# Designing a minibinder for a MoaD/ThiS family protein

The target is a MoaD/ThiS family protein from Chloroflexota.

Target sequence: MPLITVQFYTLWRQYLGVDQVSIEAESLEDALNQIDQRYGAVLKAKLQARGVKVDGKMHDFSMVLLNNTNVRNLKADTLKEGDALRFFPPVMGG

Starting binder: DELLLRALKSGDPNAVAFLNFKIMVDDIPDEEDDNLEDVNLLIAYAKNYAGFKKAIRGMIKYAKKKKKTSINKKKYTKLIKALKEILAQ

Structure prediction before any mutation:
């Protein structure tokens, strides 16, 4: 099972108090779900307390890169050992 | 950061794109090194906002400002070149 690094940037890093975490995940979808299960509710609560309403899972209200590629542009669900999964505040309106 | 939060609330995509970039640039240590990981991530990040030309122009302006006072001018020269290429698309 690939070991990957998940990184949180800018406001996400600030609100979660975490720069990065290592996780084992069998697929991109598995990794995204693990991160939502661990951080999604905490992040949503912090945003809602400041008047930002978000819906869905953490990756639904984030801009997410697998290495240097937006996950929305990926054609495969495969992870490799040492991949970086990076979370940023989203571009709204999309 | 309060400015980024305001941009998220207002739904201003140019502001969000630029402010995320600015915060990441401000996190780069001002020291001489050969590590380009931070610059490559900034370039990859900016490519996701190529359609937001106002944001890309703001990124270029900010990178030029940082270059003026940085010890590591080569990083910012590379970053500025890549941002101009993104803008030209």
């Amino acid at each position: 099972m690939p070991l990957i690094t998940v990184q949180f940037y800018t406001l996400w890093r600030q609100y979660l108090g975490v720069d990065q975490v290592s996780i084992e995940a069998e697929s991109l979808e598995d990794a995204l779900n693990q991160i939502d299960q661990r951080y999604g509710a905490v992040l949503k609560a912090k945003l809602q307390a400041r008047g930002v309403k978000v819906d869905g899972k953490m990756h639904d209200f984030s801009m997410v890169l697998l290495n240097n590629t937006n996950v929305r542009n990926l054609k495969a669900d495969t992870l490799k050992e040492g991949d970086a999964l990076r979370f940023f505040p989203p571009v709204m309106g999309g | 950061d309060e400015l980024l939060l305001r941009a998220l609330k207002s739904g201003d995509p140019n502001a969000v794109a630029f402010l995320n970039f600015k915060i990441m640039v401000d996190d780069i240590p001002d020291e001489e090194d050969d590590n380009l990981e931070d610059v490559n991530l900034l370039i990859a990040y900016a490519k996701n906002y190529a359609g937001f030309k106002k944001a890309i122009r703001g990124m270029i302006k900010y990178a030029k400002k940082k270059k003026k006072t940085s010890i590591n001018k080569k990083k910012y020269t590379k970053l500025i070149k890549a941002l101009k290429e993104i803008l030209a698309q």

All structures and binding outcomes here are computed predictions, not measurements.

## Helices 1 and 2

Binder N20, in helix 2, hydrogen-bonds to target T10 and packs against T10 and P89. Does N20L leave binding unchanged?

Prediction: No, binding falls sharply, and the mutant cannot be placed reliably on the target. Leucine is similar in size to asparagine but lacks its polar amide, so the missing hydrogen bond is a likely cause.

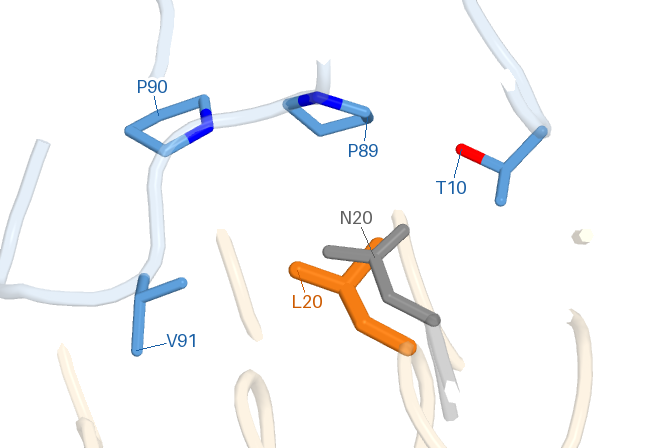
N20L near target T10, P89, P90 and V91, with the old side chain gray, the new one orange and target residues blue. Each close-up shows one of several predicted models, with close polar atoms joined by dashes; the text goes by what most predictions agree on, which may be fewer bonds.

Binder K9, in helix 1, lies against target G51 and V52. Is K9A a favourable change?

Prediction: It is neutral, and the starting design remains the current lead. Alanine only grazes target V52, which suggests that the lysine's packing contributes little.

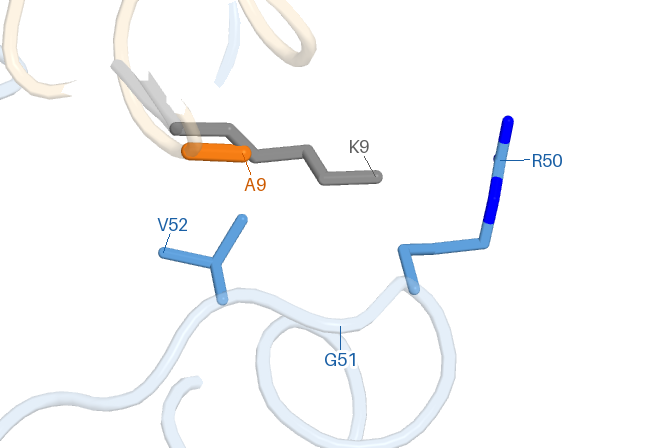
K9A beside target R50, G51 and V52.

Binder L5 packs against target L11 and R50, while binder I23 rests on target T10. Would skipping L5V/I23K mean missing a better binder?

Prediction: No, it binds about the same and is not adopted. Both new side chains keep the old partners. Binder E2 gains a salt bridge to target R50, while binder Y49 leaves target M63 and binder F52 leaves target V91. Gains and losses may cancel.

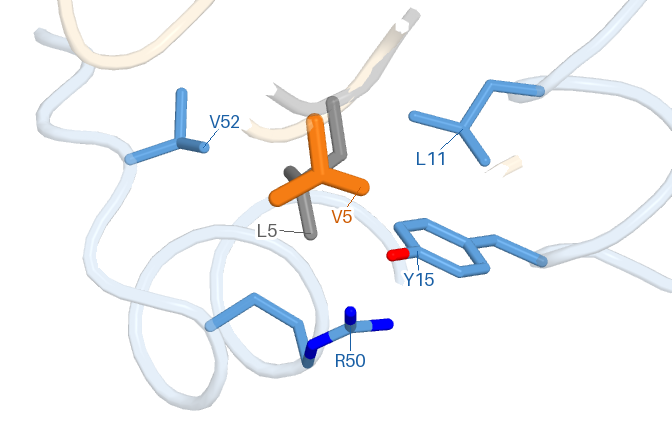
L5V with target L11, Y15, R50 and V52.

Binder K9 contacts target G51 and V52, and binder N20 hydrogen-bonds to target T10. What is expected of K9N/N20L relative to the current lead?

Prediction: Binding is likely to be greatly impaired. N9 hardly reaches its partners, and L20 packs against target T10 and P89 without a hydrogen bond. Since N20L is very damaging alone, it probably explains most of the loss.

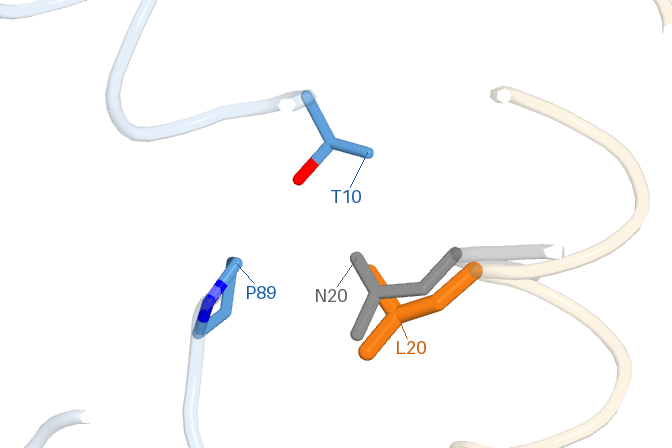
N20L next to target T10 and P89.

Binder L8, in helix 1, sits against target P89, P90 and M92. Which binds more tightly, L8V or the current lead?

Prediction: They look equivalent, so the lead stays. V8 leaves the prolines but packs against target M92, and the backbones of binder V8 and G11 hydrogen-bond to that of M92. These bonds may compensate for lost packing, including that of binder Y49 and F52 on target V91.

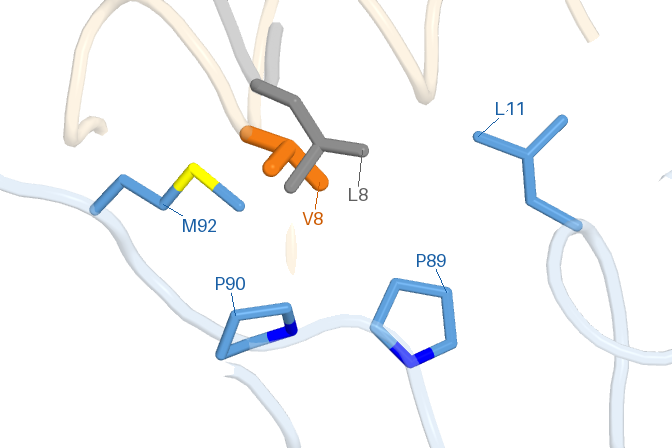
L8V among target L11, P89, P90 and M92.

Binder L5 touches target L11 and R50, and binder K9 touches target G51 and V52. Does L5Q/K9W cost any binding?

Prediction: Yes, binding declines. Q5 packs against target L11 and Y15 and hydrogen-bonds to Y15 and R50, while W9 lies on target R50 and V52. The new bonds may not repay the cost of taking a polar group out of water, but either mutation could be responsible.

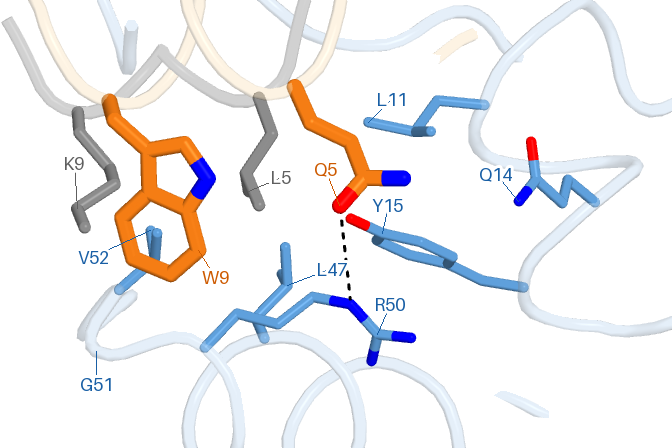
L5Q/K9W with target L11, Q14, Y15, L47, R50, G51 and V52.

## Across the helical face

Binder A44, in helix 3, packs against target N68, and binder L5 against target L11 and R50. Does L5R/A44P leave binding unchanged?

Prediction: No, binding drops steeply, and no dependable bound arrangement emerges. Proline lacks the backbone NH that a helix needs, and arginine would bring a positive charge near target R50. Either or both could be at fault.

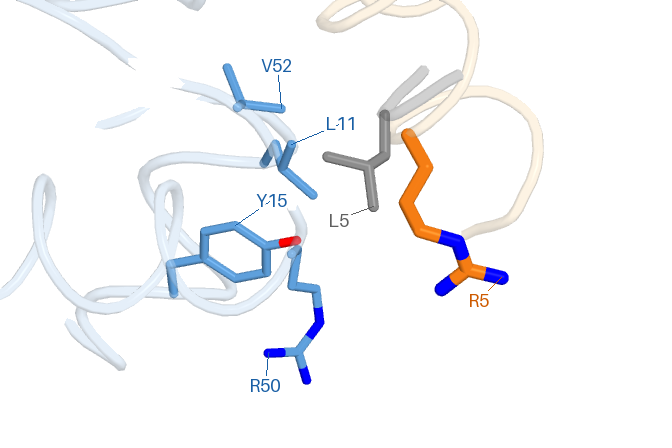
L5R laid onto the earlier design's pose, with target L11, Y15, R50 and V52.

Binder L4 lightly brushes target T10, L11 and P89, while binder I23 packs against T10. Is L4N/I23Q favourable?

Prediction: No, it is unfavourable. N4 stays at the fringe. Q23 hydrogen-bonds to the target T10 backbone and packs against T10 and R13, but binder L8 loses target P89 and binder L41 loses target Y9. The lost nonpolar packing may outweigh the new bond, though the two mutations cannot be separated.

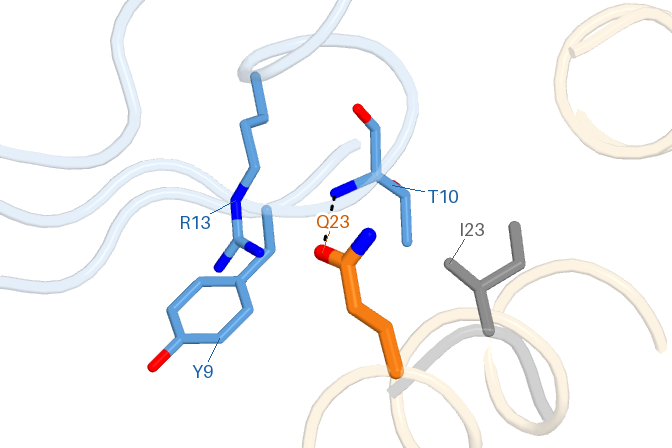
I23Q near target Y9, T10 and R13.

Binder D27, in helix 2, forms a salt bridge with target R13. Would passing over D27Y mean missing a better binder?

Prediction: No, it binds less well. Tyrosine makes only glancing contact with R13. Its uncharged ring apparently cannot replace a carboxylate paired with the arginine.

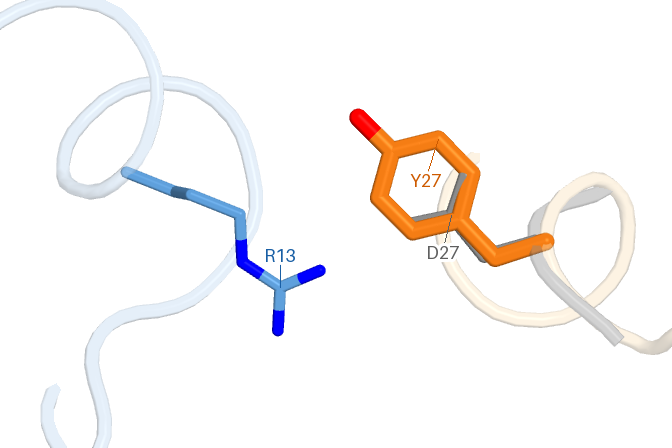
D27Y beside target R13.

Binder L4 skims target T10, L11 and P89, and binder K9 rests on target G51 and V52. How should L4G/K9R fare against the current lead?

Prediction: Binding is likely impaired. G4 scarcely meets target L11, and R9 trades packing for a hydrogen bond to the target R50 backbone. Binder L5 loses target L11, while binder L8 shifts from target P89 to L11. Glycine may loosen helix 1, although R9 could also contribute.

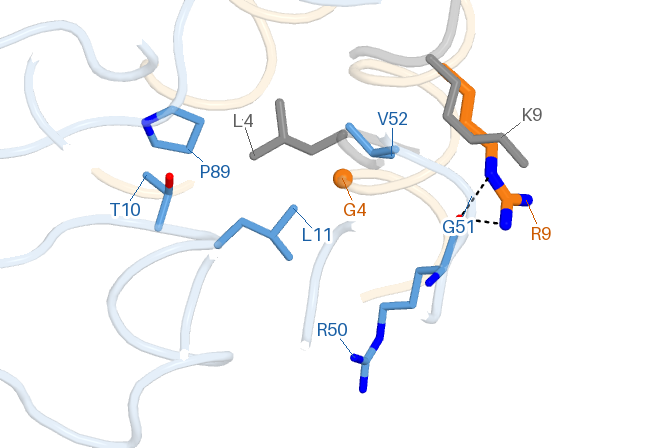
L4G/K9R with target T10, L11, R50, G51, V52 and P89.

Binder D1, just before helix 1, has only faint contact with target L11 and Q14. Which binds more tightly, D1I or the current lead?

Prediction: The lead does, by a wide margin. Yet I1 packs against both residues, and binder E2 gains a salt bridge to target R50, so the contacts do not explain the loss. Aspartate often stabilizes the start of a helix and may do so here.

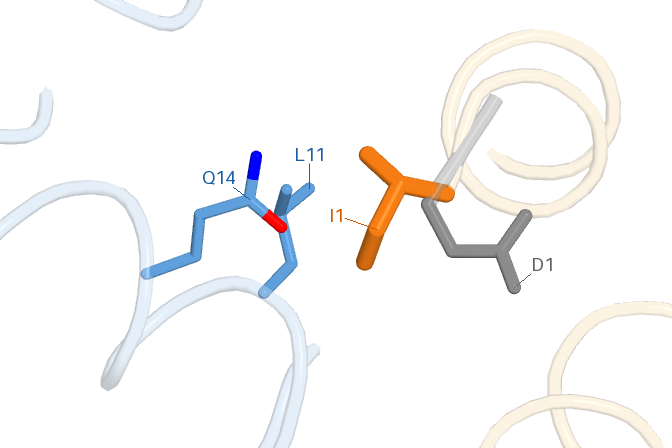
D1I next to target L11 and Q14.

## Around the target's C-terminal stretch

Binder Y49, in helix 3, packs against target M63 and V91. Does Y49H cost any binding?

Prediction: No, it gains binding and becomes the current lead. Histidine keeps both partners, while binder N48 loses its hydrogen bond to target N70. The smaller ring may fit more comfortably, but the contacts offer no clear explanation.

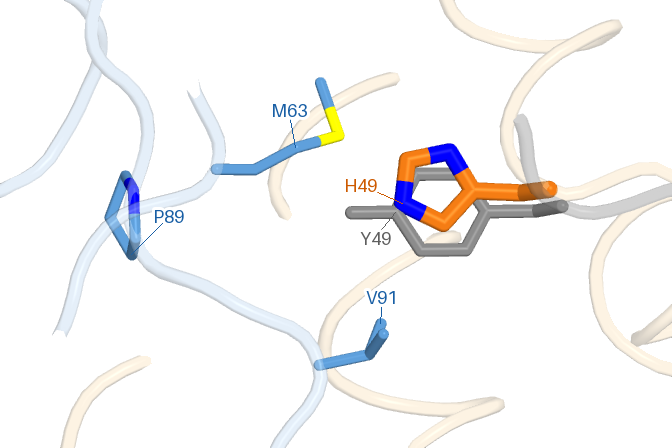
Y49H with target M63, P89 and V91.

In the Y49H lead, binder L8 packs against target P89. Does L8N leave binding unchanged?

Prediction: No, binding falls heavily. N8 only grazes target P90. Binder L5 loses target L11, and binder N20 loses a hydrogen bond that it makes to the target P89 backbone in this lead. A polar amide seems a poor match for the nonpolar proline rings.

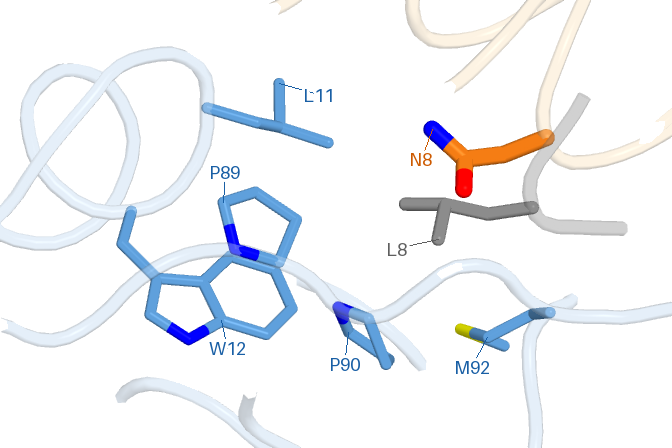
L8N among target L11, W12, P89, P90 and M92.

Is L8A, at the same contact with target P89, a favourable change?

Prediction: No, it is strongly unfavourable. Alanine makes no lasting contact, binder L5 again loses target L11, and binder N20 loses P89. With valine tolerated in the starting design, position 8 appears to need both nonpolar character and enough bulk to reach the target.

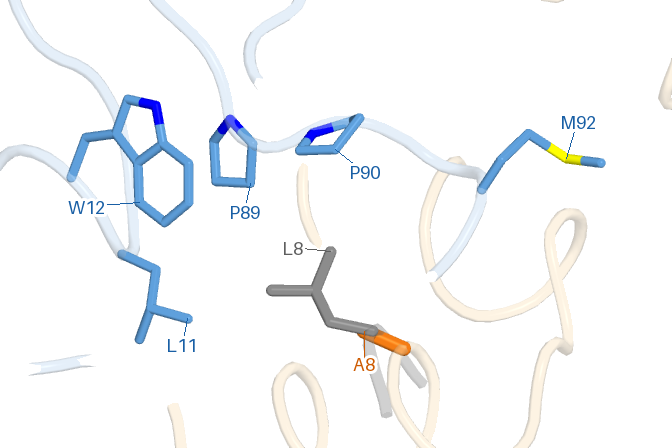
L8A among target L11, W12, P89, P90 and M92.

Binder L5 packs against target L11 and R50. Binder N20 packs against target T10 and P89, hydrogen-bonding to T10 and to the P89 backbone. Would skipping L5V/N20Q mean missing a better binder?

Prediction: Yes, it binds better and becomes the current lead, with H49 retained. V5 keeps its partners, and Q20 keeps the packing and the T10 bond, though not the bond to P89. Binder L8 now also reaches target V52 and P90. Unlike leucine, glutamine preserves an amide at position 20, and the pair may seat helix 1 better, but neither mutation is tested alone.

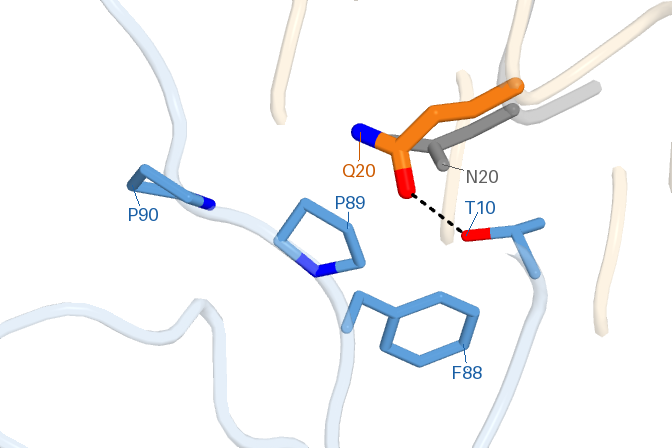
N20Q beside target T10, F88, P89 and P90.

## The target's strands and neighbouring residues

Binder L41, in helix 3, packs against target Y9, R86 and F88, and binder K9 against target G51 and V52. What is expected of K9E/L41Y?

Prediction: Binding is likely to be far weaker than the lead's. Y41 keeps target Y9 and R86 but loses F88. E9 retains only target V52, which binder L8 no longer touches. Tyrosine may be too bulky for leucine's place, although the charge reversal at position 9 could also matter.

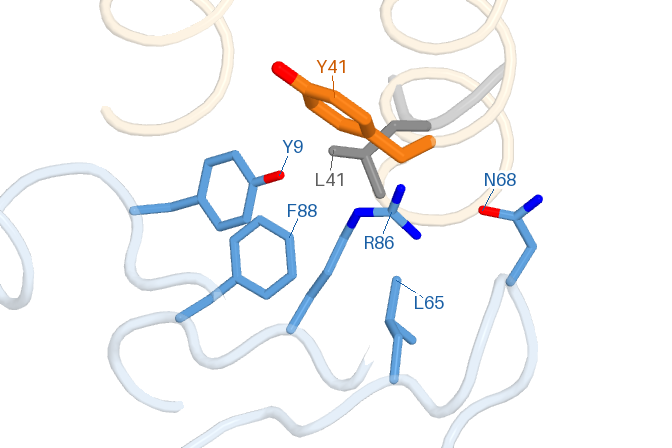
L41Y with target Y9, L65, N68, R86 and F88.

Binder Y45, in helix 3, lies against target M63 and F88. Which binds more tightly, Y45F or the current lead?

Prediction: Y45F does, and it is carried forward. The ring keeps both partners, while binder L4 gains target L11 and binder K9 loses target V52. Removing the hydroxyl probably suits this nonpolar patch, where tyrosine makes no hydrogen bond to the target.

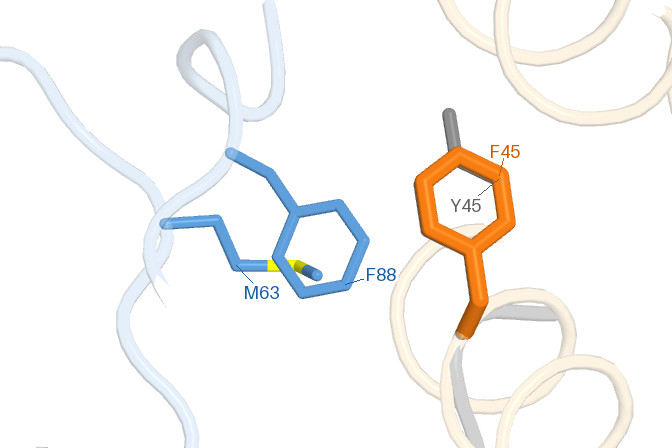
Y45F against target M63 and F88.

Binder P13, at the start of helix 2, contacts target M92. Does P13K cost any binding?

Prediction: No, binding holds at about the same level, and the lead stays. Lysine also packs against M92, so this contact does not seem to require a proline ring.

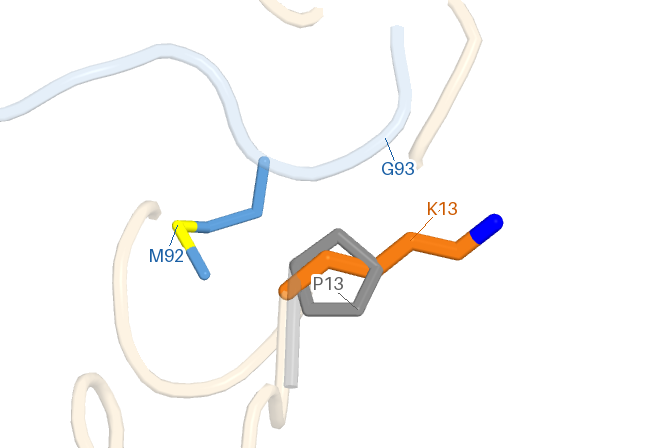
P13K near target M92 and G93.

Binder S10 has no persistent contact with the target, while binder I23 packs against target T10. Does S10A/I23E leave binding unchanged?

Prediction: Yes, essentially, and it is not adopted. A10 stays clear of the target. E23 keeps the packing and adds a salt bridge to target R13, which may bring little because binder D27 already pairs with that arginine.

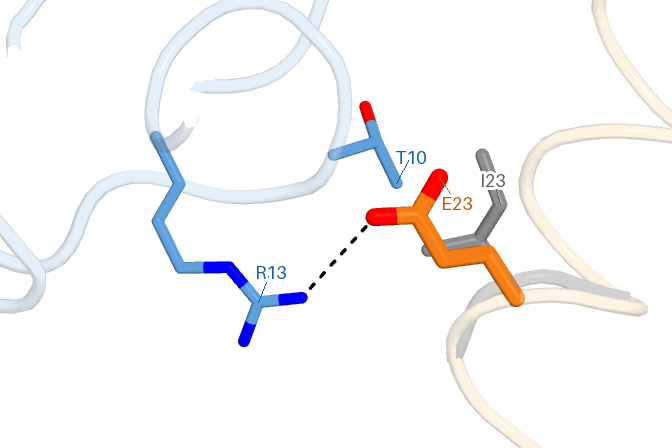
I23E beside target T10 and R13.

## What the target wants from a binder

The best design carries L5V/N20Q/Y45F/Y49H. It is predicted to bind far better than the starting design, with a confidently modelled interface.

Final sequence: DELLVRALKSGDPNAVAFLQFKIMVDDIPDEEDDNLEDVNLLIAFAKNHAGFKKAIRGMIKYAKKKKKTSINKKKYTKLIKALKEILAQ

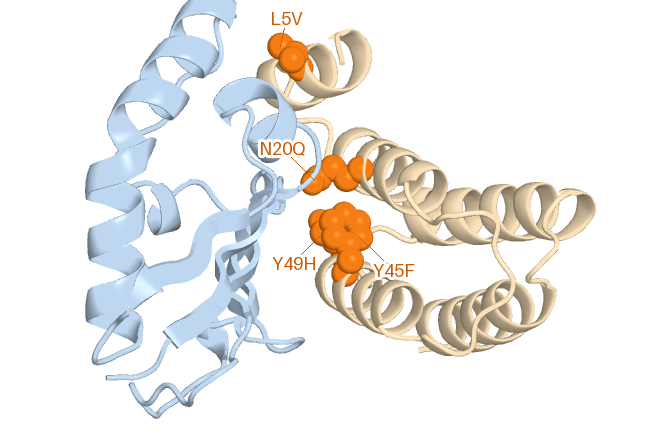
The final complex, with the target pale blue, the binder pale orange and side chains that differ from the start as orange spheres.

The predictions favor a nonpolar contact surface with a few well-placed polar partners. In helix 1, binder position 8 needs a substantial nonpolar side chain, such as the leucine against target V52, P89 and P90. Leucine or valine serves at binder position 5, beside target L11 and R50. In helix 2, the predictions favor an amide at position 20 to hydrogen-bond with target T10, and aspartate at 27 to pair with target R13.

In helix 3, they favor phenylalanine at 45 against target M63 and F88, and histidine at 49 against target M63 and V91. Binder M24 and L41 complete the packing on target Y9 and F88. Binder positions 9, 13 and 23 tolerate some substitutions without a predicted gain.

The changes to avoid in the binder are alanine or asparagine at 8, leucine at 20, tyrosine at 27 and isoleucine in place of D1. Glycine or asparagine at 4, glutamine or arginine at 5, tyrosine at 41 and proline at 44 are also suspect, though each appears only alongside another mutation. Added contacts alone do not ensure tighter predicted binding, and the gains here come from modest changes that keep existing partners.